# Nanobody substitutions at a helix-and-loop site on L-fucose mutarotase

The target is a bacterial L-fucose mutarotase, an enzyme that interconverts the α and β forms of L-fucose. The binder is a nanobody. All structures and effects on binding are computed rather than measured, and may be mistaken.

Target sequence: MPRLYYALDLRDDPAAIAEYEDWHRPGVVWPEVVASIRAAGIEDMEIFRTGNRLVMMVQVPDGYDAGSRRAADADNPRVQAWEGLMDRYQQRLPWARPGEKWVPMRGIFSLKEALAGSGTTPRSGGADG

Starting nanobody: QVQLVESGGGSVQPGESLRLSCQASGRNFIILLFAWYRQAPGKQRELVARIFETGGTRYGDSAWGRFTISRDNTRNTVYLQMTSLNVEDTAVYYCNGLALGLGAPLTIEDYWGRGTQVTVSS

Numbering is sequential along each chain and follows no antibody scheme. The site on the target comprises a helical stretch bearing E19, D22 and W23, a loop from R25 to W30, and a second helical stretch bearing P77, R78, A81, L85 and R88. The nanobody's CDR1 and CDR2 mainly face the first stretch and the loop, while CDR3 lies along the second. Each step is made on, and compared with, the template, meaning the best design so far.

## CDR3 leucines and the CDR2 contact with target D22

Step 1 introduces L98E/L100Y into CDR3, where L98 rests against target R88 and L100 against target A81. Predicted binding is greatly reduced. The variant has no reliable bound position, so new contacts cannot be assigned. A charge at 98 or a bulky ring at 100 may fit poorly against the helix, but the two effects are not separated.

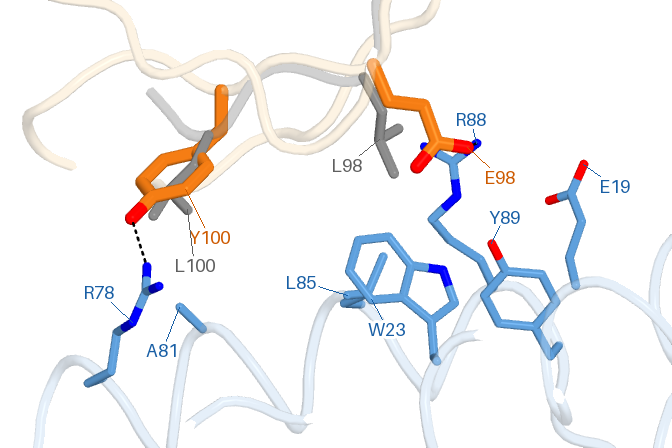
L98E/L100Y near target W23, A81, L85 and R88, with old side chains in gray, new ones in orange and target residues in blue. Dashes in these pictures mark polar contacts in a single prediction; some don't hold up in repeat predictions, and the text doesn't count them.

Step 2, R58F, replaces a CDR2 arginine that forms a salt bridge with target D22 and lies near the like charge of target R25. Predicted binding is reduced. F58 still touches the aspartate but cannot hydrogen-bond to it. Losing the polar interaction probably outweighs both the relief from repulsion and some added CDR1 packing.

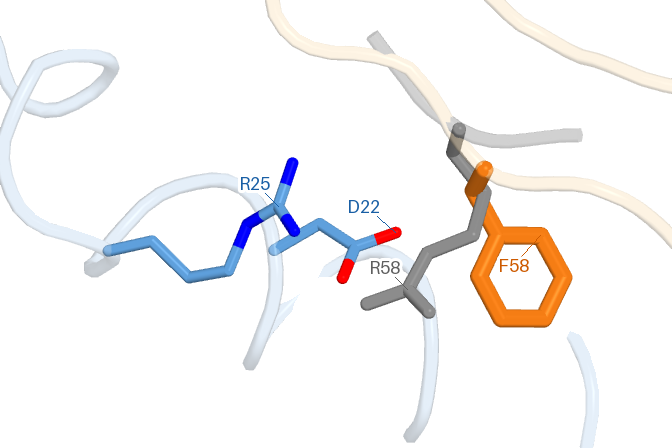
R58F beside target D22 and R25.

## Around target E19, the loop and R88

In step 3, L33R/T54R changes a CDR1 leucine lying against target W23 and a CDR2 threonine hydrogen-bonded to the backbone of target G27 and V28. Predicted binding is improved, and the variant becomes the template. R33 keeps the tryptophan contact and adds a salt bridge to target E19, although binder R50 loses its own bridge to that residue in this model. R54 reaches target P31, despite approaching the positive target R78. Arginine plausibly suits position 33 because its aliphatic stem can pack while its tip pairs with an acid, but either substitution could supply the gain.

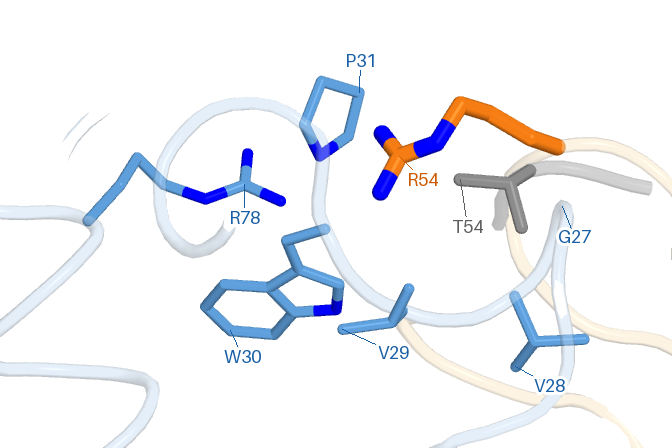
T54R with target G27 to P31 and R78.

Step 4 makes D110E, lengthening a CDR3 acid that pairs with target R88. This improves predicted binding, and E110 is carried forward. The salt bridge persists, binder L98 and L106 gain contact with target R88 and R78 respectively, and binder R54 gains a hydrogen bond to the backbone of target V29. The extra methylene may let the charges pair while the rest of the interface settles more closely.

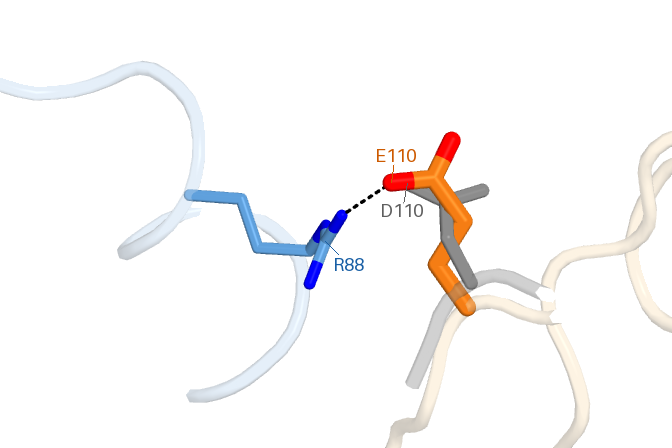
D110E opposite target R88.

Step 5 is R33H/T57E. In the template, R33 contacts target E19 and W23, and T57 makes a backbone hydrogen bond to target R25. The result is reduced predicted binding. E57 preserves the backbone bond, while H33 touches both former partners but exchanges the salt bridge for a hydrogen bond. Binder R50 also loses its bridge to target D22, and binder R54 its bonds to target G27 and V29. Weaker charge pairing at 33 is a plausible cause, though the added acid at 57 may contribute.

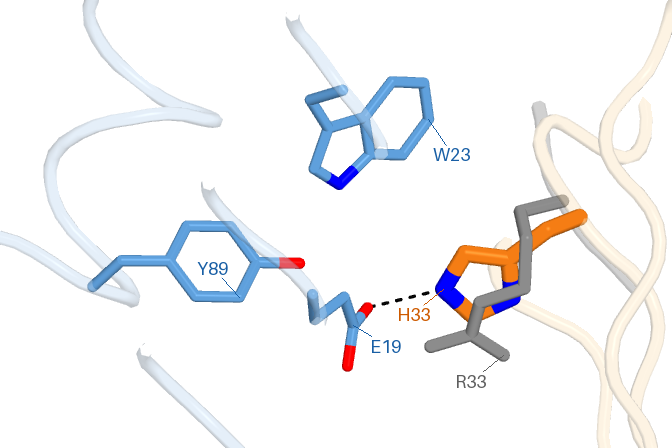
R33H among target E19, W23 and Y89.

## Side chains facing target D22 and L85

Step 6, R58I, places a branched hydrocarbon where arginine both packs and pairs with target D22. Predicted binding is sharply reduced. I58 lies against target D22 and R25, and binder R54 loses its hydrogen bonds to target G27 and V29. Together with R58F, this suggests that nonpolar contact cannot replace a polar partner for the aspartate.

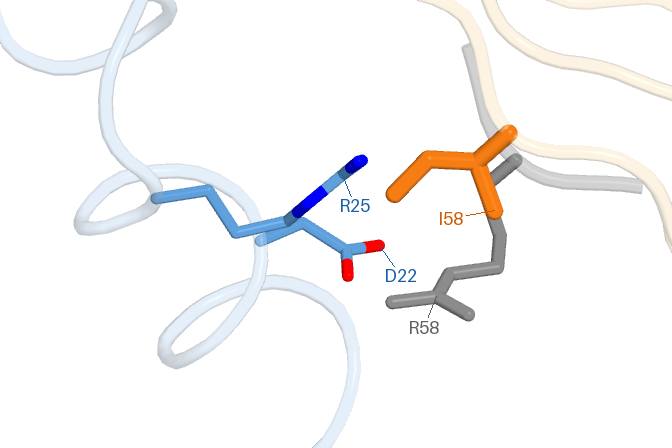
R58I next to target D22 and R25.

Step 7 makes I108K at a CDR3 position that sits against target L85. A large reduction in predicted binding follows, and the nanobody can no longer be placed with confidence. Because this substitution stands alone, it points to a need for hydrophobic packing here: a leucine surface offers nothing to compensate for stripping water from a lysine.

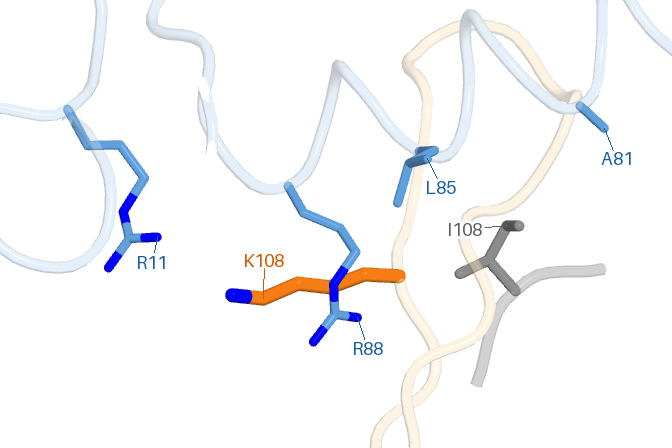
I108K, laid onto the template's pose, near target A81, L85 and R88.

Step 8 combines F52E/R58I in CDR2. F52 covers target D22, W23 and V28, and R58 pairs with the same aspartate. Predicted binding is strongly reduced, with no dependable model of the complex. E52 would put an acid beside an acid and remove aromatic packing. However, R58I is already very damaging alone, so the cost of F52E is uncertain.

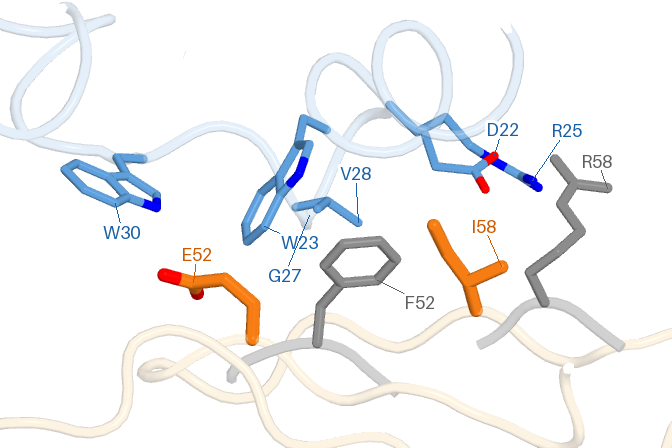
F52E/R58I with target D22, W23, R25 and V28.

In step 9, R58K/L98V alters the arginine paired with target D22 and a leucine that now spans target W23, L85 and R88. The pair greatly reduces predicted binding. K58 touches the aspartate without forming a salt bridge, and the shorter V98 reaches only the tryptophan. Both substitutions preserve chemical class, which suggests that reach and shape matter at one or both positions.

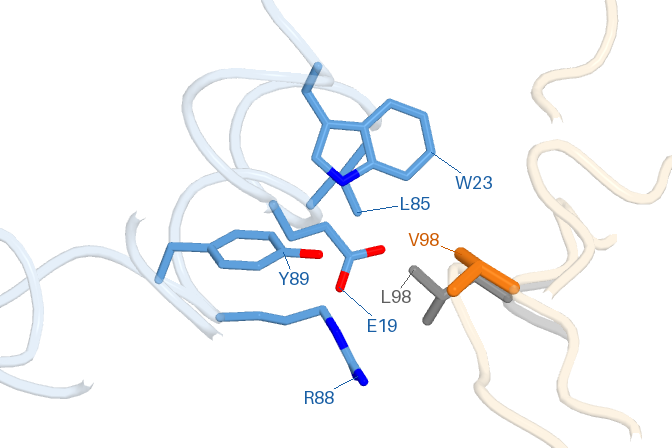
L98V facing target W23, L85 and R88.

Step 10, R33Q/R50K/R58H, replaces three arginines over the target's acids. In the current template, R33 pairs with target E19, R58 with target D22, and R50 with both. Predicted binding is reduced. Q33 retains only the contact with target W23, K50 bridges only to target E19, and H58 hydrogen-bonds to target D22. The thinner network of salt bridges is the likely cause, although no single substitution can be blamed.

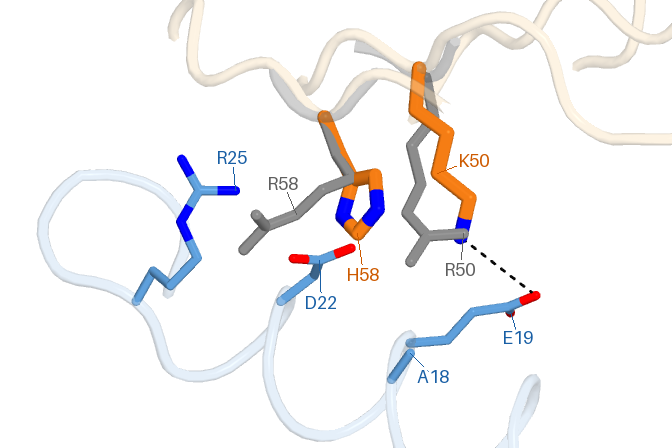
R50K/R58H near target E19, D22 and R25.

## CDR1 and CDR3 around target W23

Step 11 introduces L98P/L100W. L98 contacts target W23, L85 and R88, whereas L100 only grazes target R78 and A81. Here predicted binding is greatly reduced. W100 lies against target P77, R78 and A81, but P98 keeps only target L85. Binder E53 and R54 gain salt bridges, while R54 loses hydrogen bonds to the target loop and binder L106 leaves target R78. Proline may distort CDR3, or tryptophan may displace its neighbours, at a cost the new contacts do not repay.

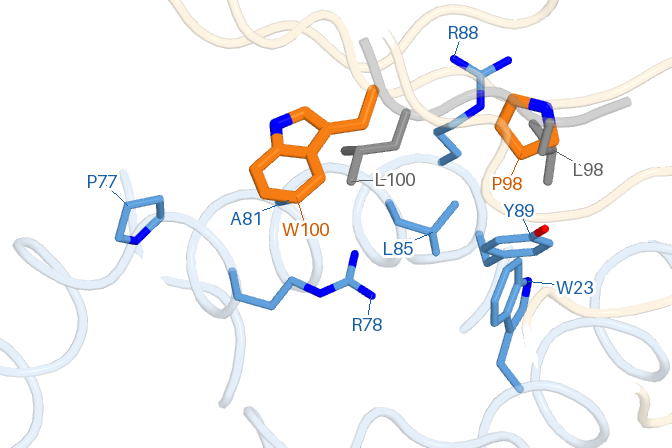
L98P/L100W with target W23, P77, R78, A81 and L85.

Step 12 makes L32F/L98I/E110R. L32 rests on target W30, L98 spans target W23, L85 and R88, and E110 pairs with that arginine. Predicted binding is reduced by a wide margin, and no reliable complex emerges. Reversing the charge opposite target R88 is an obvious suspect, although the altered shapes at 32 and 98 could also interfere.

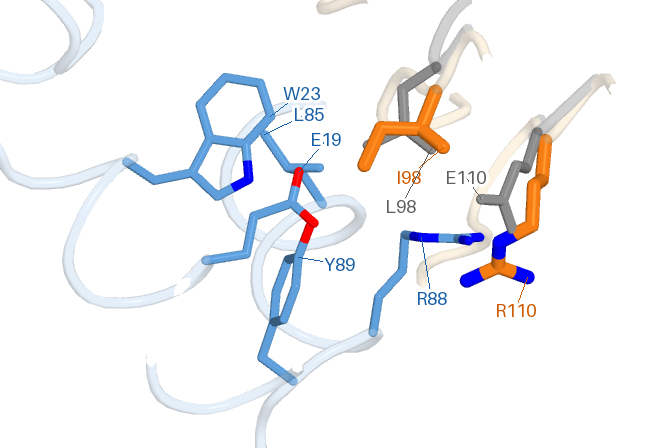
L98I/E110R, superimposed on the template's pose, near target W23, L85 and R88.

Step 13, L32I/R33D, changes adjacent CDR1 residues, the first touching target W30 and the second target E19 and W23. The variant shows reduced predicted binding. I32 extends its contacts to target W23 and L85, while D33 keeps the tryptophan contact but has no salt bridge. As in step 5, binder R50 loses its bridge to target D22 and binder R54 loses bonds to the loop. An acid facing target E19 probably costs more than the wider packing returns.

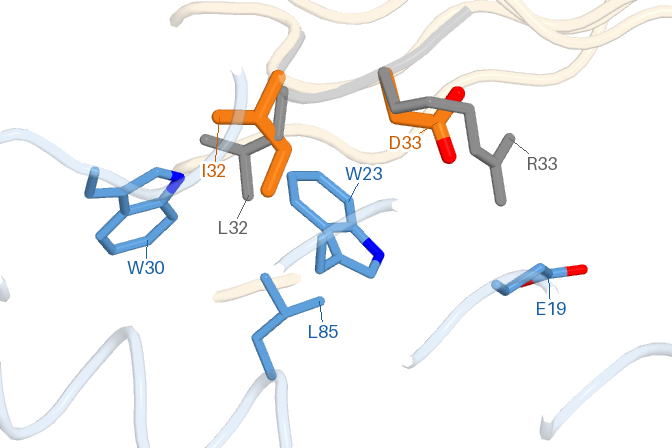
L32I/R33D among target E19, W23, W30 and L85.

## The CDR2 edge and the hydrophobic contacts

Step 14 is G56A/R58H/A104P. G56 lightly brushes target V28, R58 pairs with target D22 near target R25, and A104 in CDR3 has no persistent target contact. Predicted binding is improved, and all three substitutions enter the template. H58 packs against the aspartate and hydrogen-bonds to it, A56 only skims target R25 and V28, and P104 still makes no steady contact.

Histidine may satisfy the aspartate without placing a full positive charge beside target R25, while alanine and proline may stiffen their loops. The contacts do not settle which matters. H58 also appears in step 10, where the accompanying changes at 33 and 50 may account for the different outcome.

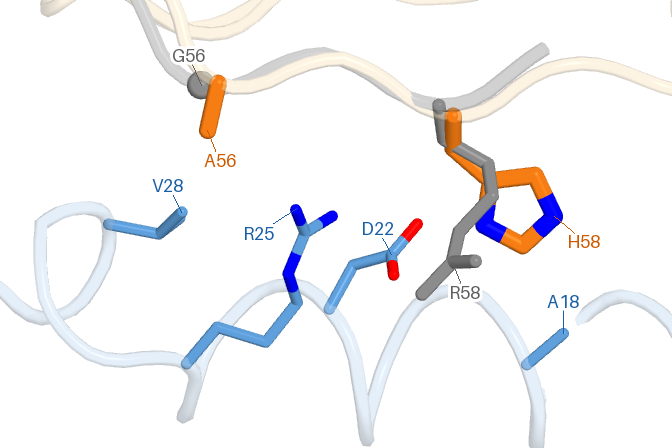
G56A/R58H beside target D22, R25 and V28.

Step 15 introduces L32F/L100Y/I108L. L32 now touches target W23 and W30, L100 lies loosely by target R78 and A81, and I108 meets target L85. Predicted binding is greatly reduced, and the bound arrangement is too uncertain to interpret. The larger rings may crowd the interface, or the altered branching at 108 may spoil its fit.

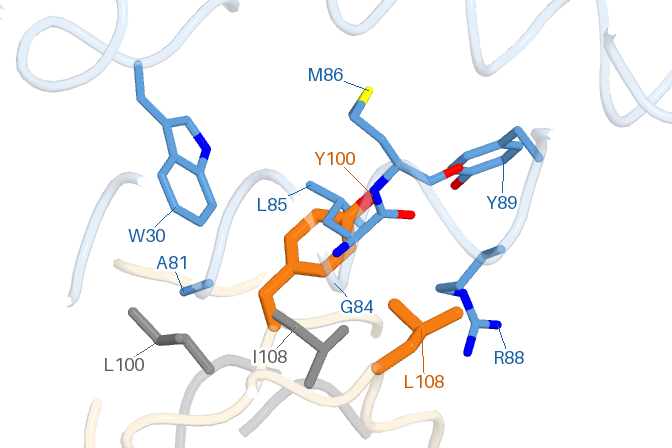
L100Y/I108L, overlaid on the template's pose, near target A81, G84, L85 and R88.

## The assembled interface

The best design is the template from step 14, carrying L33R/T54R/G56A/R58H/A104P/D110E. Its predicted binding is greatly improved over the starting nanobody, and its interface is modelled with confidence.

Final nanobody: QVQLVESGGGSVQPGESLRLSCQASGRNFIILRFAWYRQAPGKQRELVARIFERGATHYGDSAWGRFTISRDNTRNTVYLQMTSLNVEDTAVYYCNGLALGLGPPLTIEEYWGRGTQVTVSS

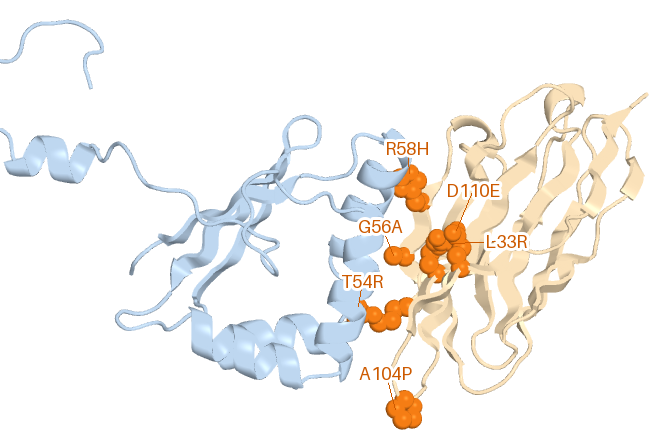
The final complex, with the target in pale blue, the nanobody in pale orange and side chains that differ from the start as orange spheres.

The predictions favor a binder that meets the target's charges with well-placed polar groups. Arginines at binder positions 33 and 50 serve the acidic pair, target E19 and D22. Position 58 does best with a side chain that bonds to the aspartate, as histidine and arginine do, and glutamate is preferred to aspartate at 110, opposite target R88. Binder R54 and T57 hold the target loop through backbone hydrogen bonds.

For packing, the favored design retains L32 and F52 around target W23 and the loop, and L98, L106 and I108 along the second helical stretch. Single substitutions argue against a nonpolar residue at 58 and against lysine at 108. Less certainly, because they arise only in combinations, the predictions also disfavor removing the positive charge at 33, replacing L98, placing an acid at 52, reversing the charge at 110, and adding aromatic bulk at 32 or 100.